A tyrosine on one helix of the transcriptional regulator MraZ stands out in this binding site, ringed by side chains from a helical minibinder of 63 residues. Around it, the target offers a mix of nonpolar and charged groups.

Target sequence: MFMNEYSHTIDTKGRMILPAKFREELGESFILAPGLDSCLCIYPRERWDAMIEKLQKLPFTKKDVRQLRRYLIGKSTEMECDKQGRILIPAHLRTLAKLKKNARIIGTGSTIEIWSSEVLKEQETESQPIDELAESLDMPMDFDF

Starting binder sequence: MSAEEAERILARAARLLEKGNPEQAILLVVEVLFDADDFDDSIARQMERLLREFFRRRRRRRR

Structure prediction before any mutation:
């Protein structure tokens, strides 16, 4: 279960530290894919594979299953962390998510989302100029003591 | 995920397709696929309809 929020930078090569708690829960390999509202999502490999298997069991035609699977695989990248705990975010996914230097990494329970801090800041300014929620998105969430 | 929650998400996906935002619409279908343990027939048919419409619109865009 992925919880908390972290902030990290993306280096000039497109590498970003993945928080240690998220790495521990993800395992050795995982899937990076487009997410809602111009974010990226990281899926645990086992959960991703289960979703693909589930798709094949639905009462869809084989053509529909093949088309969706091809689309999902074509939009995603299997990856693993390097020895320093970083992931290399492919350039086309960085462009899609408008990732620049600053990222927010958010646990959503079943997946991890990666957001551009700059995009989130612009959304705040347009809809809610001042908001305590925006500052909480920059901090890890801890449970009460 | 509850069936009510899945239904709400798929209804939003349908509206996004109508508004010409197919990329966001398909991601909502993926969310239901990923998070729901199983589907009743109504949810499965709704997803199938959305997938067919999504790929139909992609063919038109490719000319």
């Amino acid at each position: 279960m992925f919880m908390n929020e972290y902030s990290h930078t993306i280096d000039t090569k497109g590498r970003m530290i993945l928080p240690a708690k998220f790495r521990e829960e993800l395992g050795e390999s995982f899937i990076l894919a487009p997410g809602l509202d111009s974010c990226l999502c990281i899926y645990p490999r086992e959960r991703w594979d289960a979703m693909i298997e589930k798709l094949q069991k639905l009462p869809f035609t084989k053509k529909d299953v093949r088309q969706l699977r091809r689309y999902l695989i074509g939009k995603s990248t299997e990856m693993e962390c390097d020895k320093q705990g970083r992931i290399l975010i492919p350039a086309h996914l960085r462009t899609l998510a408008k990732l620049k230097k600053n990222a927010r990494i958010i646990g959503t329970g079943s997946t991890i989302e990666i957001w551009s801090s700059e995009v989130l800041k612009e959304q705040e300014t347009e809809s809610q100029p001042i908001d305590e929620l925006a500052e909480s998105l920059d901090m890890p969430m801890d449970f009460d003591f | 995920m509850s069936a009510e929650e899945a239904e709400r998400i798929l209804a939003r996906a349908a509206r996004l397709l109508e508004k010409g935002n197919p990329e966001q619409a398909i991601l909502l279908v993926v969310e239901v696929l990923f998070d729901a343990d199983d589907f009743d027939d109504s949810i499965a048919r709704q997803m199938e309809r959305l997938l067919r419409e999504f790929f139909r619109r992609r063919r038109r865009r490719r000319r």

All structures here are computed, and every outcome is judged from the modelled interface rather than measured. Each step modifies the current lead, meaning the best design so far, and is compared with it.

## Step 1

Q: Binder A36, in a loop, makes a backbone hydrogen bond to target K54, while binder E48 rests on target F60 near the like-charged D64. Does the A36→L + E48→Q variant outperform the starting design in predicted binding?

A: Yes, by a wide margin, and it becomes the current lead. Binder Q48 now hydrogen-bonds to target D64, plausibly relieving repulsion, and binder L36 keeps the backbone bond. Binder F34 and D35 trade their contacts around target S110 for packing against W48 and a salt bridge to R47, respectively. Neither substitution can be credited alone.

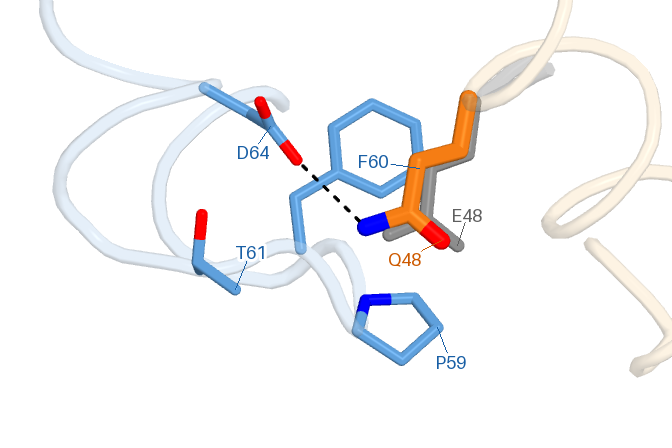
Binder E48→Q beside target P59, F60, T61 and D64, with the old side chain gray, the new one orange and target residues blue. Only one of the repeated predictions is pictured each time, with dashes for its possible hydrogen bonds; the text follows the consensus of the predictions, so the two can differ.

## Step 2

Q: Binder A44, in helix 3, touches target P59. True or false: compared with the current lead, A44→L changes predicted binding very little.

A: True. Leucine spreads across target L58, P59 and F60, and binder I26 meets target L68, yet the added contact brings no clear benefit. The lead stays as it is.

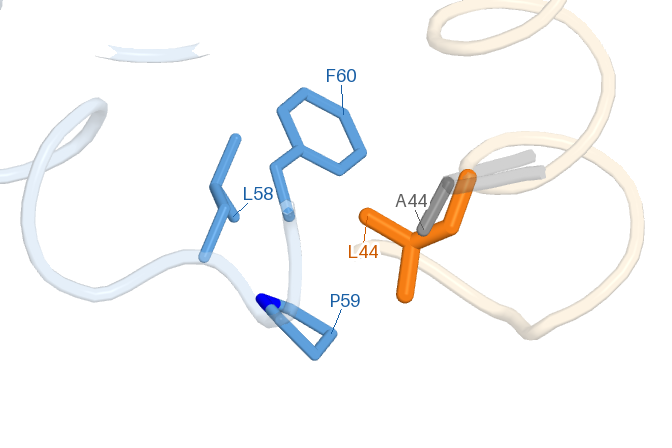
Binder A44→L with target L58, P59 and F60.

## Step 3

Q: The binder's loop residue F39 lies against target K54 and L58. Is modelled binding better after F39→L, or not?

A: It is worse, so F39 stays. Leucine keeps target L58 and reaches P59 but leaves K54. The broad aromatic ring may cover the lysine's long hydrocarbon stem better.

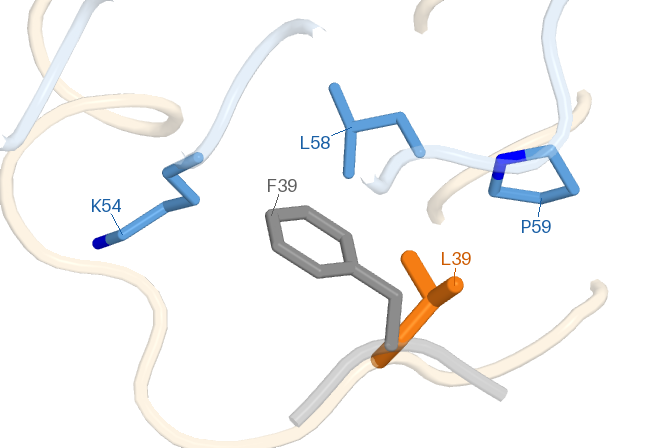
Binder F39→L with target K54, L58 and P59.

## Step 4

Q: Binder L33, in helix 2, nestles against target M51 and L55, and its backbone hydrogen-bonds to K54. Is the L33→E variant predicted to outperform the current lead?

A: No, it underperforms badly and is dropped. The variant cannot be placed reliably on the target, so its contacts are unknown. Burying a charged carboxylate against methionine and leucine is probably too costly.

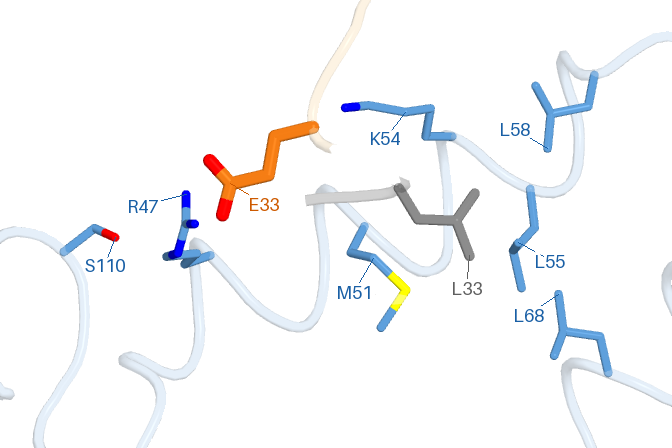
Binder L33→E, laid onto the earlier design's pose, with target R47, M51, K54, L55, L58, L68 and S110.

## Step 5

Q: Binder E31 grazes target L36, and binder F54 leans on the site's distinctive tyrosine, Y71. True or false: E31→L + F54→L leaves computed binding much as it is.

A: False; predicted binding deteriorates sharply, and the lead stands. Binder L31 settles onto target L36, but binder L54 has no lasting contact, and binder F34 loses target W48. Removing an aromatic partner of Y71 may outweigh the gain, though the two substitutions are not separated.

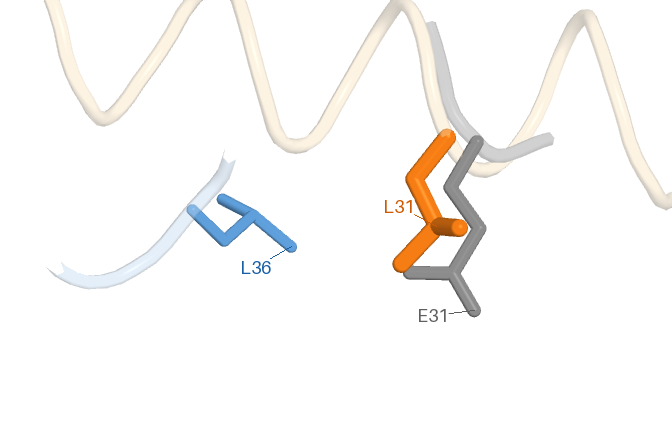
Binder E31→L with target L36.

## Step 6

Q: Binder V32 has no regular partner on the target, whereas binder L51 sits against target F60 and L68. Is predicted binding better after V32→I + L51→I, or not?

A: Better, yes, and both substitutions join the current lead. Binder I51 keeps the same partners, I32 stays off the target, and I26 gains contact with target L68. Subtly reshaped nonpolar side chains may seat the helices better, but either substitution could be responsible.

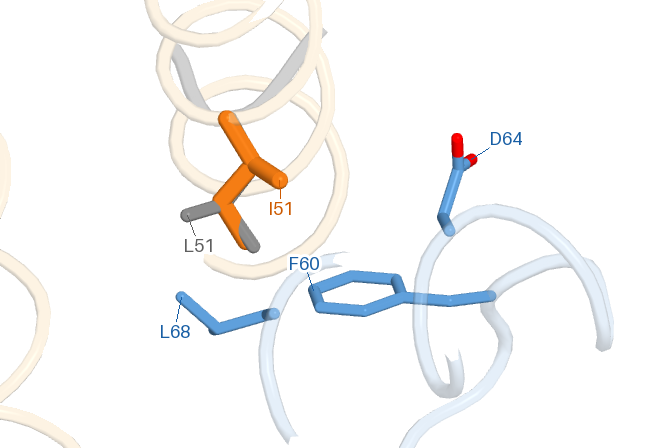
Binder L51→I with target F60, D64 and L68.

## Step 7

Q: Binder L33 covers target M51 and L55, and both it and binder L36 hydrogen-bond through their backbones to target K54. Does L33→S + L36→K outperform the current lead in modelled binding?

A: No, it falls far short and is set aside. No dependable bound arrangement emerges. Small, polar serine probably leaves the nonpolar patch uncovered, and the new lysine may repel target K54.

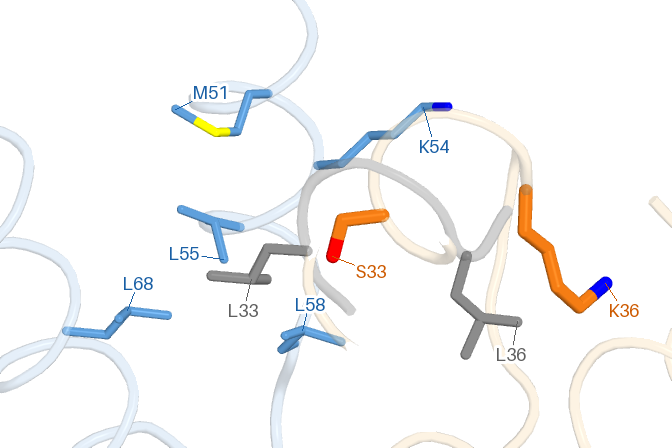
Binder L33→S + L36→K with target M51, K54, L55, L58 and L68.

## Step 8

Q: Binder A44 still touches target P59, in a lead that now carries I32 and I51. True or false: A44→L makes very little difference to predicted binding.

A: False; modelled binding improves, and this variant becomes the current lead. Leucine again spans target L58, P59 and F60, and this time binder V30 also meets target M51. The contrast with step 2 suggests that the value of covering this loop depends on how the rest of the binder is packed.

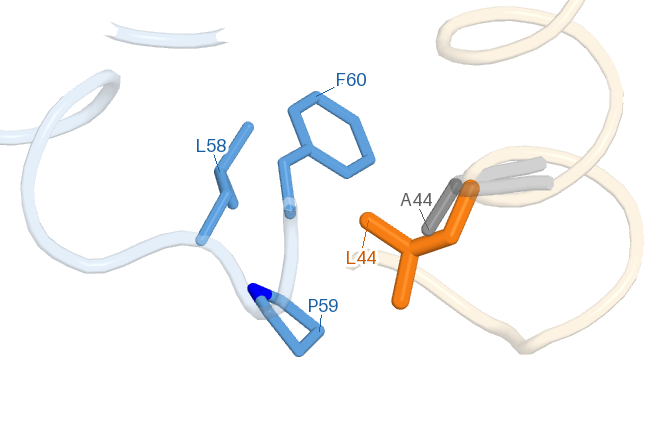
Binder A44→L beside target L58, P59 and F60.

## Step 9

Q: Binder F34 sits among target Y43, R47, W48 and M51, while binder F39 covers target K54 and L58. Is binding expected to be better after F34→M + F39→P, or not?

A: It comes out worse, and neither substitution is kept. Binder M34 loses target W48 and binder P39 has no lasting contact. A new backbone hydrogen bond from M34 to target K54, and contact between binder L33 and target L58, apparently cannot make up for the missing rings.

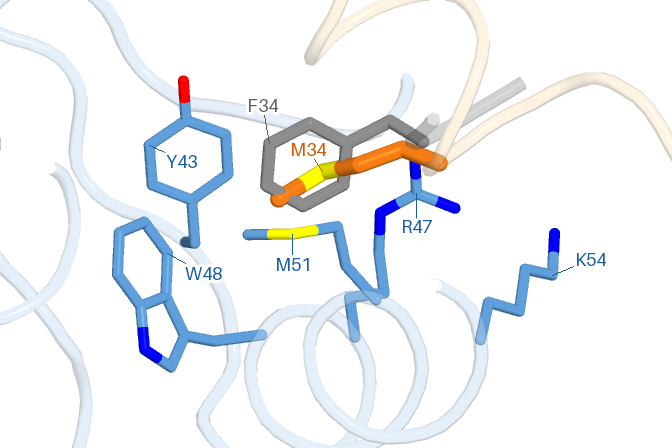
Binder F34→M with target Y43, R47, W48, M51 and K54.

## Step 10

Q: Binder K19, in helix 1, makes no sustained contact with the target. Does the K19→Q variant outperform the current lead in computed binding?

A: No, they perform alike, and K19 remains. Glutamine also stays clear of the target, so this exchange of polar side chains probably goes unnoticed at the interface.

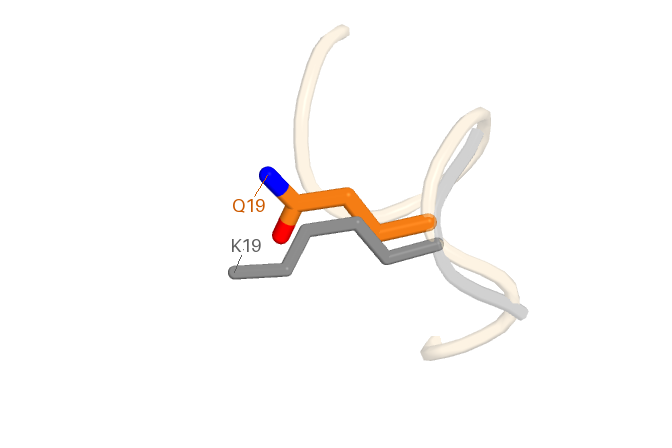
Binder K19→Q, with no target residue near enough to draw.

## Step 11

Q: Binder E23 only brushes target Y71, while binder R58 lies against it. True or false: E23→M + R58→K hardly alters predicted binding.

A: False; the prediction is far worse, and the lead is unchanged. Binder M23 reaches target P34, K75 and L96, and binder K58 still touches Y71, so the contacts do not explain the decline. Losing a negative charge near target K75, or arginine's flat group beside the tyrosine, might contribute.

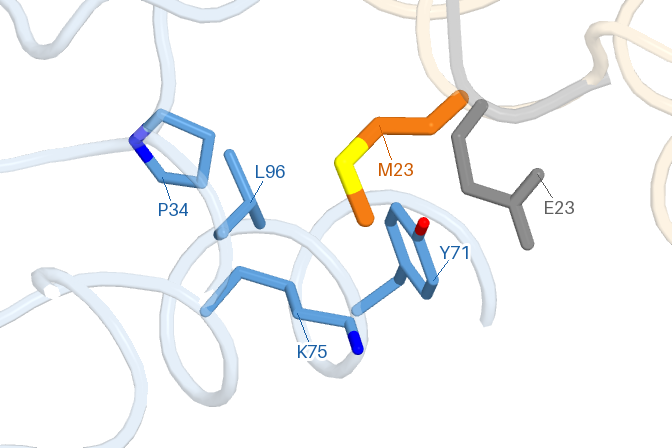
Binder E23→M with target P34, Y71, K75 and L96.

## Step 12

Q: Binder F34 is cradled by target Y43, R47, W48 and M51, and binder Q46 has no consistent target partner. Is modelled binding better after F34→M + Q46→L, or not?

A: It is much worse, and the pair is discarded. Binder M34 retains those neighbours and adds a backbone hydrogen bond to target R47, while binder L46 stays out of contact. These contacts offer no clear cause.

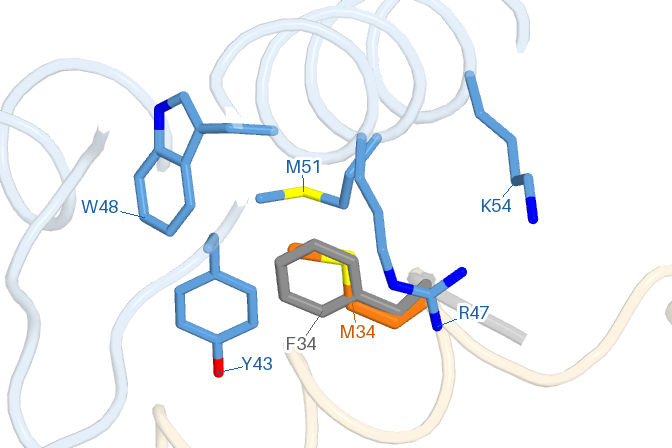
Binder F34→M among target Y43, R47, W48, M51 and K54.

## Step 13

Q: Binder F34 occupies the same pocket of target Y43, R47, W48 and M51. Is F34→M on its own predicted to outperform the current lead?

A: No, it underperforms, so F34 stays. Methionine touches the same residues, but a flexible chain probably fits this aromatic-rich pocket less well than a rigid ring. The larger drop in step 12 suggests that Q46→L adds a cost there.

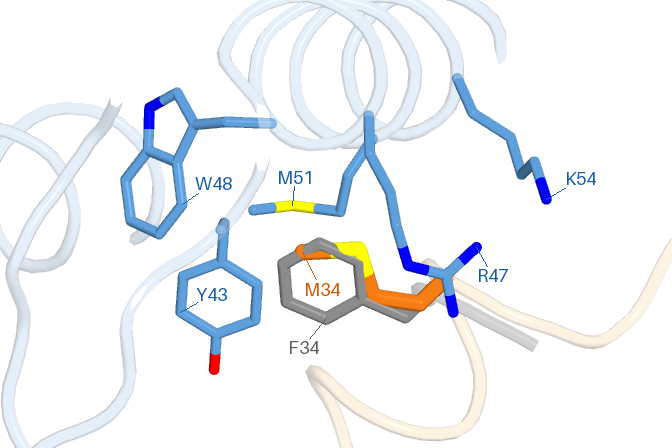
Binder F34→M beside target Y43, R47, W48, M51 and K54.

## Step 14

Q: Neither binder L50, in helix 3, nor binder R62, in the tail, holds on to the target. True or false: L50→V + R62→A changes computed binding very little.

A: False; predicted binding deteriorates greatly, and both are rejected. The new residues also stay off the target, yet binder L44 loses target F60 and binder Q48 loses its hydrogen bond to target D64. Valine, which suits helices less well than leucine, may disturb helix 3, though the lost charge could also matter.

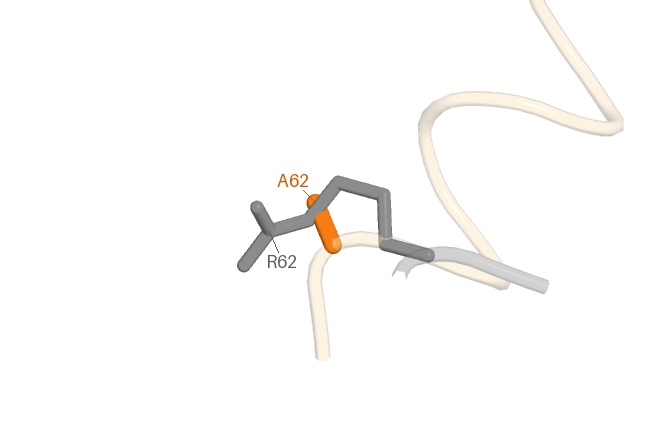
Binder R62→A, with the old binder laid onto the new pose and no target residue near enough to draw.

## Step 15

Q: Binder L33 presses on target M51 and L55, while binder R59 just skims target Q67. Is predicted binding better after L33→V + R59→P, or not?

A: It is far worse, so the lead holds. Binder V33 keeps target L55 and the backbone bond to K54 but loses M51, and binder P59 has no stable contact. Binder V30 and F34 also lose target M51 and W48, respectively. Valine may be too short, and proline may distort the end of helix 3.

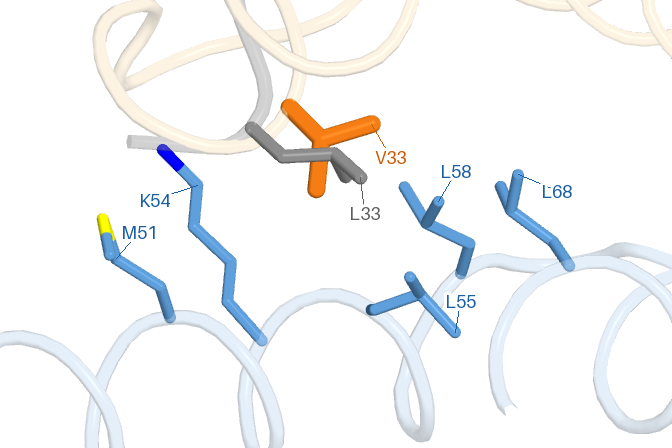
Binder L33→V with target M51, K54, L55, L58 and L68.

## Step 16

Q: Binder L33 contacts target M51, K54 and L55, and binder F55 spans target Q67, L68 and Y71. Does L33→M + F55→L outperform the current lead in modelled binding?

A: No, it underperforms heavily and is not kept. Binder M33 retains the nonpolar contacts but loses the backbone bond to target K54. Binder L55 touches target D64 and Q67, leaving L68 and Y71, while binder Q48 loses its hydrogen bond to D64 and binder R52 its packing there. Either substitution could be unsettling the fit.

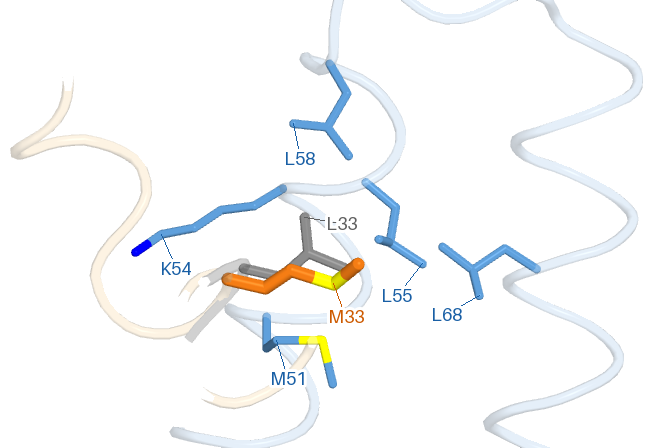
Binder L33→M with target M51, K54, L55, L58 and L68.

## The resulting design

The best design overall comes from step 8 and carries V32→I + A36→L + A44→L + E48→Q + L51→I. It is predicted to bind far better than the starting design, and its interface is modelled with confidence.

Final binder sequence: MSAEEAERILARAARLLEKGNPEQAILLVVEILFDLDDFDDSILRQMQRLIREFFRRRRRRRR

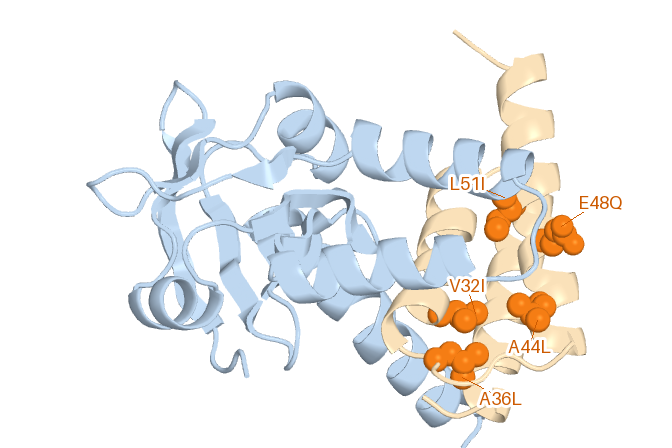
The whole final complex, with the target pale blue, the binder pale orange and side chains that differ from the start as orange spheres.

## What this target wants from a binder

The predictions favor well-fitted nonpolar side chains along helix 2 and the following loop. Single substitutions support leucine over glutamate at binder position 33, against target M51 and L55; phenylalanine over methionine at 34, beside target Y43 and W48; and phenylalanine over leucine at 39, across target K54 and L58.

On helix 3, they favor leucine at binder position 44 over the target's L58 to F60 loop, once I32 and I51 are in place. Paired substitutions give less direct support for neutral glutamine at 48 beside target D64, isoleucine at 51 against target F60 and L68, and keeping binder F54, F55 and R58 around target Y71.

The predictions argue against charged or smaller side chains at binder position 33 and against removing the interface's aromatic rings. They also counsel care with proline and with binder positions such as 46 and 50, which may support the fit without touching the target.